The target is mTERF, a mitochondrial transcription termination factor from Lamiales; the chain used here may be only one domain of it. mTERF-family proteins act on nucleic acid in organelles.

Target sequence: MANQPSIMLIGTEKLASYIDRAAEMGFDRSKVTFIQAIQVFAGMSESTLKRKMEVYGRCGWSESDIYSAFSKYPFCMKFSEKKIMATMDFFVSDCGCEPAAIARNPALLALNLDRRMKPRYLVARVLKEKGLLTKNISLLNIMSKSEEKFLKRYVVYYEEDVPELLDIYIGKLSISEMGFRQQVISK

The binder is a 63-residue minibinder built mainly from two helices.

Starting binder sequence: MSEQIELLARKIREWLREIEKNVEEIESGGEDPYEALIFIAEYADNIRGDAFLIEREIEKERQ

The two are predicted to dock like this:
């Protein structure tokens, strides 16, 4: 007969193991990311987590990139594989971003591709084509703004220079109607 | 001017419909409940942006 000494100790031992894993990976016990890492460990199997890390690897992250992103934003492992691949592909292939740059700010992976990332990319492309963005302004910084800050800084601020910019952002006017055919990328 | 406010109000209604869809996905235990939660927050952020734009249009009409 199989011997199972205590069901109550299994839950306690699992929580302790999650705490030990977070500590071993260098998570700071005083920060919310420590608790978030424990939530990831509790909420998905080790094999599922490994598979998520492999997906990020296929998207161009090194092992150090994967651990850096996980340490900064543990919940990046909770996104579906489809979302990870679509978001990373857009940043890397369409926007020309280095995969490692995304790993340094992994909260960017939370953005909606069609409803946040692509519209903001169009605005950034129009502003860059008109010479209104300097070399120092990164696309990833533009993507990280709240909607109100984005609108104030990149749409309203330039409205006298580019009156059509809001219409482009909200989808009322396409880039091809402005002559920027390659800037309108289907999803 | 009122045309622009009407457009922005339609955008807010679109975000509200999307939020409701994602709440339903969470309640039903759908395929991607974490993604749905994240999108609800993003759509709320979008609504705040559209409200800011509507406020600007109202102020322009009063000047």
């Amino acid at each position: 007969m199989a011997n199972q000494p205590s069901i109550m100790l299994i839950g306690t031992e699992k929580l302790a193991s999650y705490i030990d894993r977070a500590a071993e990976m260098g998570f700071d016990r005083s920060k919310v990311t420590f608790i978030q890492a424990i939530q990831v460990f509790a909420g998905m199997s080790e094999s599922t987590l490994k598979r998520k890390m492999e997906v990020y690897g296929r998207c161009g992250w090194s092992e150090s990139d994967i651990y850096s992103a996980f340490s900064k934003y543990p919940f990046c492992m909770k996104f579906s594989e489809k979302k990870i691949m679509a978001t990373m592909d857009f940043f890397v292939s369409d926007c020309g971003c280095e995969p490692a740059a995304i790993a340094r700010n992994p909260a960017l992976l939370a953005l909606n591709l069609d409803r946040r990332m692509k519209p903001r990319y169009l605005v950034a492309r129009v502003l860059k084509e008109k010479g209104l963005l300097t070399k120092n302004i990164s696309l990833l910084n533009i993507m990280s703004k709240s909607e109100e800050k984005f609108l104030k800084r990149y749409v309203v601020y330039y409205e006298e220079d580019v009156p059509e910019l809001l219409d482009i952002y909200i989808g009322k006017l396409s880039i091809s109607e402005m002559g920027f055919r390659q800037q309108v990328i289907s999803k | 001017m009122s045309e622009q406010i009407e457009l922005l109000a339609r955008k807010i209604r679109e975000w509200l419909r999307e939020i409701e869809k994602n709440v339903e996905e969470i309640e039903s235990g759908g395929e991607d409940p974490y993604e749905a939660l994240i999108f609800i927050a993003e759509y709320a952020d979008n609504i705040r942006g559209d409200a800011f734009l509507i406020e600007r249009e109202i102020e322009k009409e009063r000047q």

Every structure and binding outcome on this page came out of a structure prediction model, and none was measured in a laboratory.

The site on the target is a long strip of mixed character. At one end sit aromatic residues Tyr73, Phe75 and Phe79, with Lys78 and Lys83 close by. The middle is polar and positively charged, with Asn112, Arg115 and Arg116. Beyond it come acidic Glu147, Glu148 and Glu159, interspersed with greasy Leu151, Val156, Leu166 and Ile170. In the starting model, the binder's second helix covered most of this strip, while Leu7, Trp15 and Glu18 on its first helix reached Ile170 and Arg115.

## Trial 1: Asp32Met/Tyr34Phe/Asp45Ala/Arg48Pro

I'd call Asp32Met/Tyr34Phe/Asp45Ala/Arg48Pro a predicted loser for binding the target, by a large margin, so the starting design remained the current lead. In that lead, binder Tyr34 hydrogen-bonded to target Tyr73 and packed against Phe75, Lys78 and Phe79. Binder Asp45 paired with target Arg116, and binder Arg48 with target Glu148. Asp32 lay near target Ser80 without much contact. The variant had no trustworthy modelled placement, so its new contacts are unknown. Losing two charged partners probably hurt, but the four substitutions can't be separated.

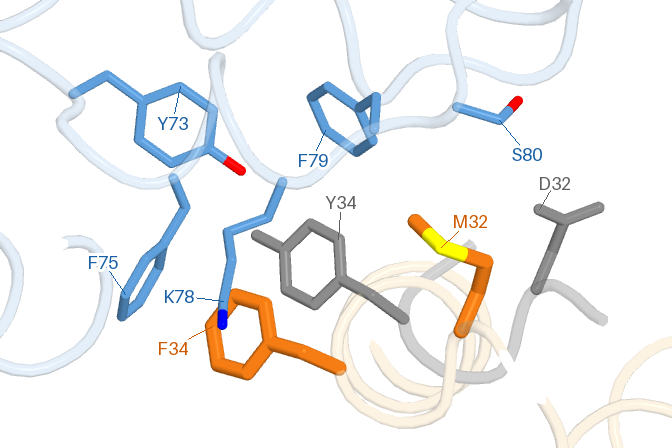
Tyr34Phe and Asp32Met near target residues Tyr73, Phe75, Lys78, Phe79 and Ser80, with the old side chains in gray, the new ones in orange and the target's residues in blue. Here and below, any dashes link polar atoms that lie close in one sampled model; the text counts only contacts that most of the models share.

## Trial 2: Trp15Tyr

The model suggests that Trp15Tyr leaves affinity for the target lower than before, and the current lead stood. On the binder's first helix, Trp15 lay against target Arg115, and Tyr15 did the same. Elsewhere, binder Leu7 and Leu8 gained contacts with target Lys172 and Ile170, while binder Phe39 lost Asn112. A smaller aromatic surface over the arginine may account for the drop, though the contacts alone don't settle it.

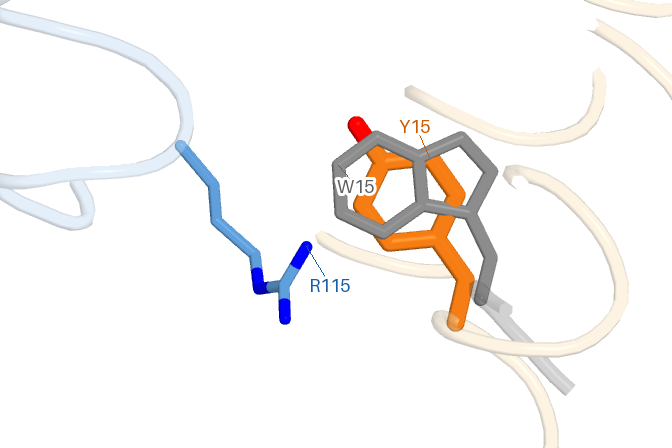
Trp15Tyr beside target residue Arg115.

## Trial 3: Gln4Ile/Asp32Glu/Arg48Tyr/Leu53Glu

In our computational screen, Gln4Ile/Asp32Glu/Arg48Tyr/Leu53Glu was predicted to weaken binding greatly, and was not carried forward. Binder Leu53 had nestled against target Leu151 and Leu166, and binder Arg48 had bridged to target Glu148. Gln4 and Asp32 had only marginal contacts. No reliable placement emerged for the variant. Glu53 would put a charge where the target offers greasy side chains, a likely contributor, but the group was only tested together.

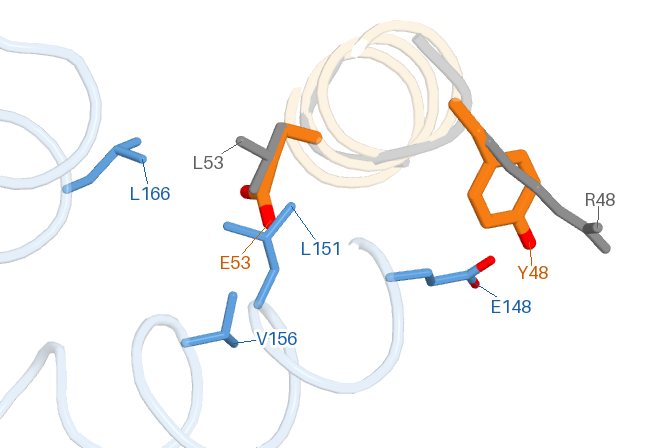
Leu53Glu and Arg48Tyr, laid onto the earlier design's pose, near target residues Glu148, Leu151, Val156 and Leu166.

## Trial 4: Glu3Ile/Tyr34Pro/Arg48Gln/Lys60Leu

Now, when it comes to Glu3Ile/Tyr34Pro/Arg48Gln/Lys60Leu, predicted binding to the target gets much worse; the current lead was kept. Binder Tyr34 held the aromatic end of the site and Arg48 the salt bridge to target Glu148, while Glu3 and Lys60 sat at the fringe, near target Lys172 and Glu159. The variant's placement could not be trusted. Proline generally disrupts helices, and position 34 lies in the binder's second helix, so Tyr34Pro is a plausible culprit, though not an isolated one.

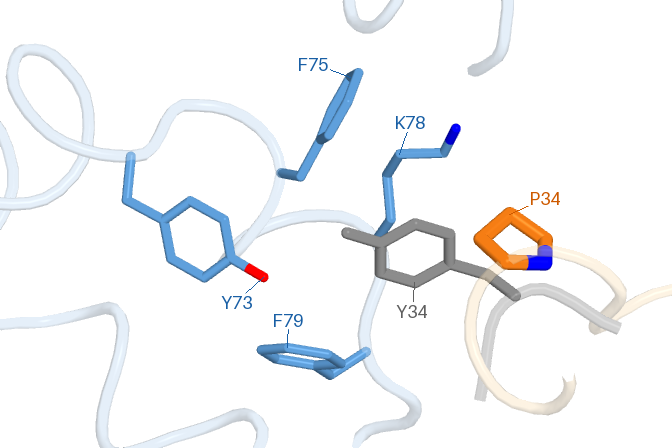
Tyr34Pro, laid onto the earlier design's pose, near target residues Tyr73, Phe75, Lys78 and Phe79.

## Trial 5: Glu42Ser/Tyr43Asn/Arg56Ala/Lys60Gln

QC pass | mut Glu42Ser/Tyr43Asn/Arg56Ala/Lys60Gln | predicted affinity flag: DOWN, and steeply. The current lead did not change. Before, binder Glu42 hydrogen-bonded to the backbone of target Asn112 and touched Arg116; Tyr43 hydrogen-bonded to Asn112 and lay on Arg115; Arg56 bridged to Glu159 and packed on Val156. Lys60 was peripheral. With no dependable model of the variant, the new contacts are unknown. Arg56Ala removes a charge that had an opposite partner, which may be part of the loss.

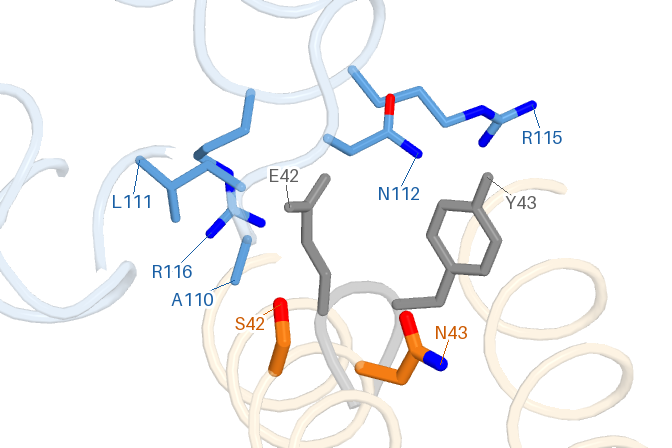
Glu42Ser and Tyr43Asn near target residues Ala110, Leu111, Asn112, Arg115 and Arg116.

## Trial 6: Tyr43Leu

I'd call Tyr43Leu a predicted winner for binding the target, by a large margin, and it became the current lead. Binder Tyr43, in the second helix, had hydrogen-bonded to target Asn112 and packed on Arg115; Leu43 showed no lasting contact there. The gains lay elsewhere: binder Asp32 formed a salt bridge with target Lys78, and binder Glu35 reached Phe79 and the backbone of Ser80. Binder Ile38 lost Ala110. These new contacts may explain the improvement, but why this substitution brought them about is not clear.

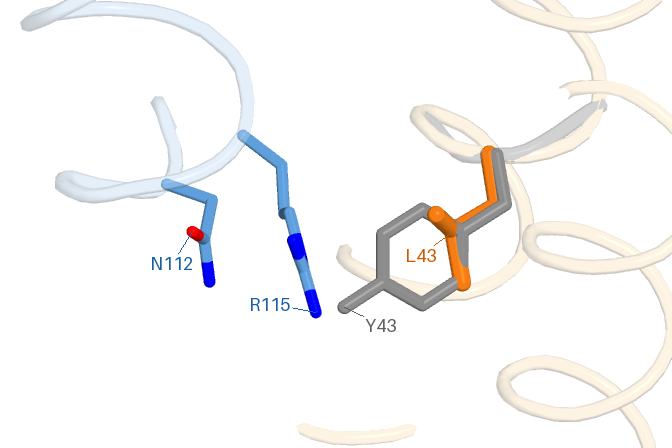
Tyr43Leu near target residues Asn112 and Arg115.

## Trial 7: Tyr34Met/Asp45His/Gly49Met/Arg56Trp

The model suggests that Tyr34Met/Asp45His/Gly49Met/Arg56Trp leaves affinity for the target far lower than before, so Tyr43Leu alone stayed in the current lead. Binder Asp45 had paired with target Arg116 and hydrogen-bonded to the backbone of Glu147, and binder Arg56 had paired with Glu159. Tyr34 held the aromatic end, and Gly49 ran close to Glu147, Glu148 and Leu151. The variant's pose was unreliable. Trp56 cannot replace arginine's positive charge opposite Glu159, which probably counted against it, alongside three other changes.

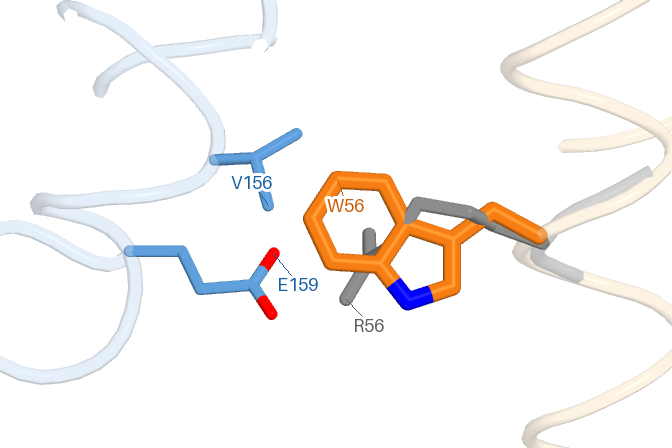
Arg56Trp, laid onto the earlier design's pose, near target residues Val156 and Glu159.

## Trial 8: Gln4Leu/Tyr34Ile/Glu35Val/Asn46Ser

In our computational screen, Gln4Leu/Tyr34Ile/Glu35Val/Asn46Ser was predicted to strengthen binding, and all four joined Tyr43Leu in the current lead. Binder Ile34 gave up the hydrogen bond to target Tyr73 but packed on Gln39, Phe75 and Lys78. Val35 traded Glu35's contacts with Lys83 and Ser80 for packing on Lys78 and Phe79. Ser46 hydrogen-bonded to both Arg115 and Arg116, where Asn46 had reached only Arg116. Leu4 stayed marginal. Binder Glu14 and Glu18 lost their salt bridges with Arg115. Greasier side chains plausibly suit the target's phenylalanines, but no single substitution can claim the gain.

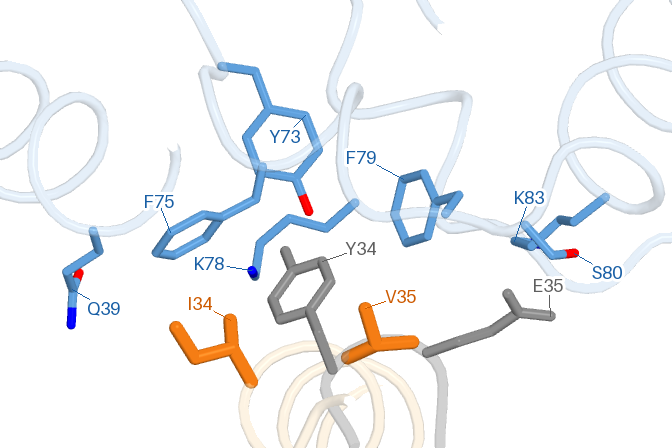
Tyr34Ile and Glu35Val near target residues Gln39, Tyr73, Phe75, Lys78, Phe79, Ser80 and Lys83.

## Trial 9: Arg13Ile/Pro33Ser/Phe39Asn/Arg56His

Now, when it comes to Arg13Ile/Pro33Ser/Phe39Asn/Arg56His, predicted binding to the target stays about where it was, and the current lead was retained. Binder positions 13 and 33 touched nothing on the target before or after. Asn39 lost Phe39's packing on target Phe79 and Lys83. His56 kept contact with Val156 and exchanged the salt bridge to Glu159 for a hydrogen bond. Binder Glu42 moved from Arg116 towards Leu111 and Asn112. Gains and losses may have offset one another.

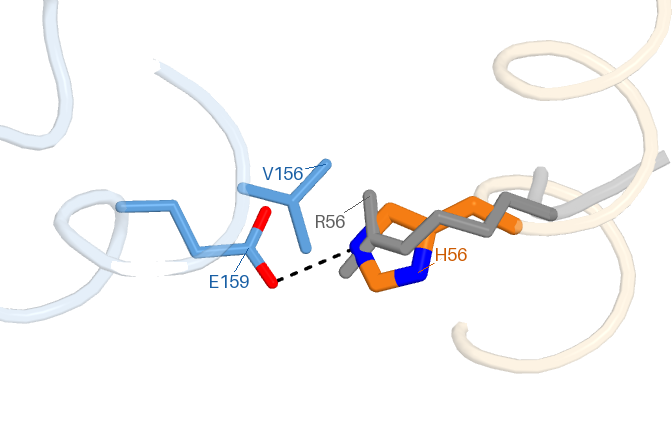
Arg56His near target residues Val156 and Glu159.

## Trial 10: Leu4Asp/Phe39Trp/Glu42Trp/Leu43Asn

QC pass | mut Leu4Asp/Phe39Trp/Glu42Trp/Leu43Asn | predicted affinity flag: DOWN. The current lead held. Binder Asp4 bridged to target Lys172 but sat near like-charged Asp167. Trp39 kept Phe79 and Lys83 and added Ala110. Trp42 packed on Ala110, Leu111 and Arg116, at the cost of Glu42's salt bridges with Arg115 and Arg116. Asn43 lost the packing on Arg115 that Leu43 had in the current lead. Removing the acid beside two arginines is a likely cost, though added packing came with it.

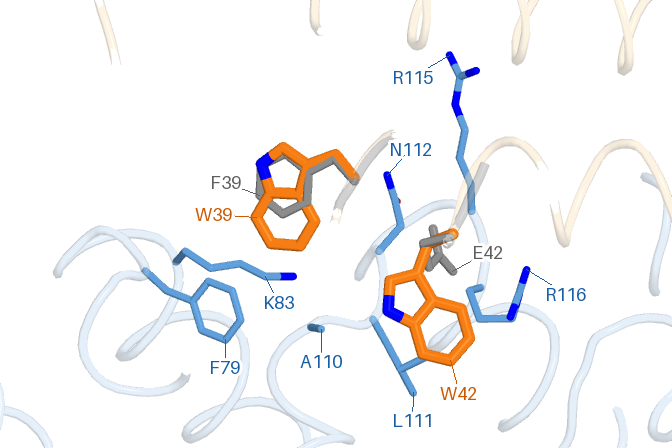
Glu42Trp and Phe39Trp near target residues Phe79, Lys83, Ala110, Leu111, Asn112, Arg115 and Arg116.

## Trial 11: Trp15Tyr

I'd call Trp15Tyr neutral for binding the target, as predicted on this background, and the current lead kept its tryptophan. Both side chains packed on target Arg115, while binder Asp32 lost its packing on Lys78. The same substitution was predicted to weaken the starting design, so its effect seems to depend on the surrounding sequence. Both residues are aromatic, which may be enough here.

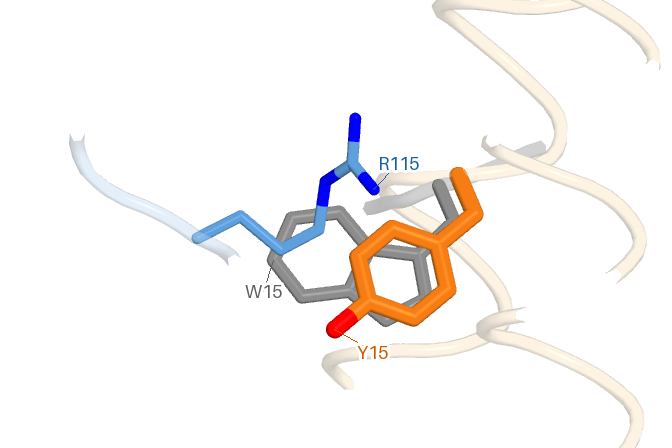
Trp15Tyr beside target residue Arg115, in the later design.

## Trial 12: Leu7Phe/Ile34Phe/Ile38Trp/Arg48Lys

The model suggests that Leu7Phe/Ile34Phe/Ile38Trp/Arg48Lys leaves affinity for the target lower than before; none was carried forward. Binder Phe7 kept target Ile170 and Lys172. Phe34 kept Gln39 and Phe75 but lost Lys78. Trp38 swapped Phe75 and Phe79 for Tyr73. Lys48, though still positive, no longer held Glu148. The missing salt bridge may have contributed, but the larger side chains changed at the same time.

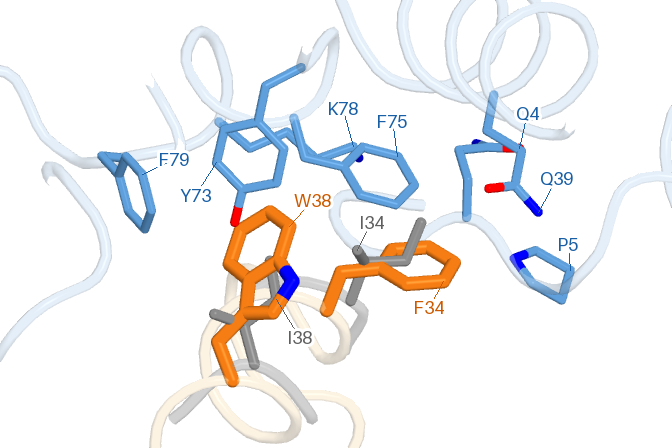
Ile38Trp and Ile34Phe near target residues Gln4, Pro5, Gln39, Tyr73, Phe75, Lys78 and Phe79.

## Trial 13: Val23Ala

In our computational screen, Val23Ala was predicted to leave binding about unchanged, and the current lead kept valine. This binder residue, on the first helix, touched no target residue in either form. A small nonpolar side chain replaced another away from the interface, consistent with the flat result.

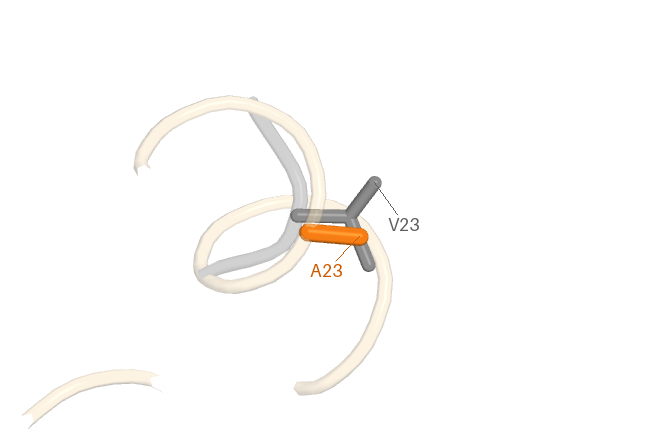
Val23Ala, with no target residue close enough to be drawn.

## Trial 14: Asp32Asn/Val35Ile/Glu42Leu/Phe52Leu

Now, when it comes to Asp32Asn/Val35Ile/Glu42Leu/Phe52Leu, predicted binding to the target gets far worse, and the current lead stayed put. Binder Asp32 had bridged to target Lys78, and Glu42 to Arg115 and Arg116. Val35 packed on Lys78 and Phe79, and Phe52 covered Glu148, Leu151, Lys152 and Val156. The variant gave no dependable pose. Losing two negative charges that faced positive partners probably hurt, but the shares are unknown.

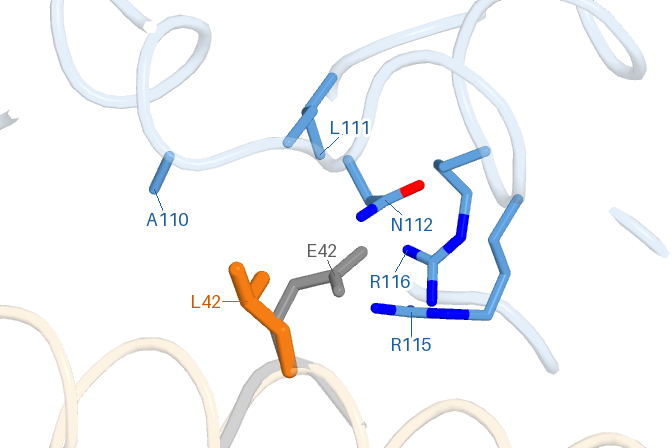
Glu42Leu, laid onto the earlier design's pose, near target residues Ala110, Leu111, Asn112, Arg115 and Arg116.

## Trial 15: Glu61Ala

QC pass | mut Glu61Ala | predicted affinity flag: FLAT, or nearly so. The current lead kept glutamate. Binder position 61, late in the second helix, had no lasting contact with the target before or after, so losing its charge appears to have cost little.

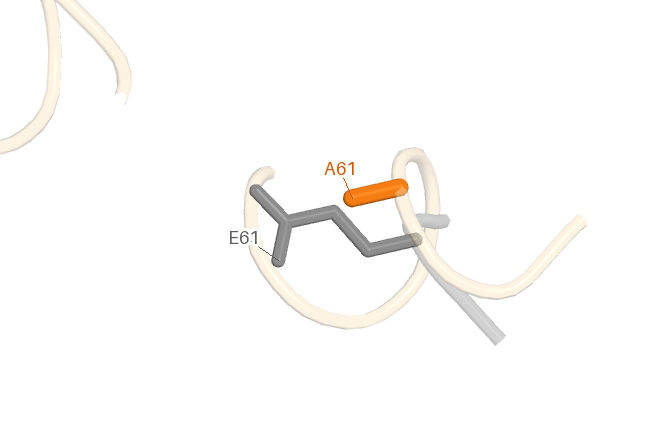
Glu61Ala, with no target residue close enough to be drawn.

## The best design

The best design was the one from trial 8, carrying Gln4Leu, Tyr34Ile, Glu35Val, Tyr43Leu and Asn46Ser. It was predicted to bind far better than the start, with a confidently modelled interface.

Final binder sequence: MSELIELLARKIREWLREIEKNVEEIESGGEDPIVALIFIAELADSIRGDAFLIEREIEKERQ

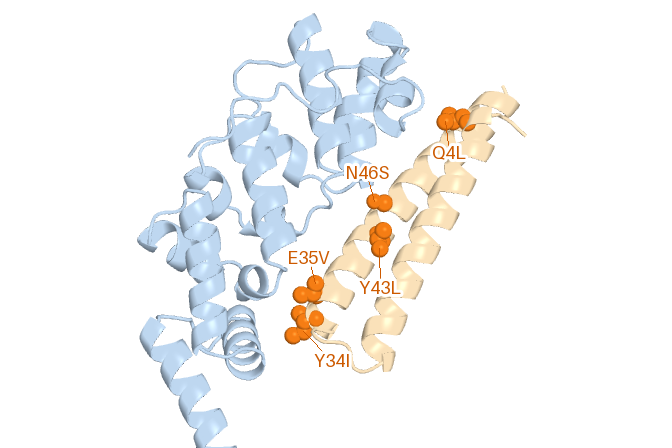
The whole final complex, with the target in pale blue, the binder in pale orange and the side chains that differ from the start as orange spheres.

## What this target wants from a binder

At the aromatic end, the predictions favored compact, greasy side chains at binder positions 34 and 35, facing target Phe75, Lys78 and Phe79. Every group with Phe, Met or Pro at 34 fared worse, though always alongside other changes. Asp32 is best kept for Lys78.

In the middle, the predictions favored acids at 42 and 45, facing target Arg115 and Arg116, with a small polar residue at 46. Ser, Trp and Leu at 42, and Ala and His at 45, all appeared in losing groups. Leucine at 43 has the clearest support, having been tested alone; asparagine there appeared only in losing groups. An aromatic residue at 15 suits Arg115, with tryptophan the safer choice.

At the far end, arginine at 48 matched Glu148, and no group replacing it held up, even with lysine. Arginine at 56 matched Glu159; histidine was tolerated within a neutral group, while Ala and Trp came in losing ones. Phe52 and Leu53 are best left greasy against Leu151 and its neighbors.

What to avoid, then, is stripping charges from paired positions, placing a charge at 53, or putting proline within the second helix. Positions 23 and 61, away from the interface, appear free to vary, at least to alanine.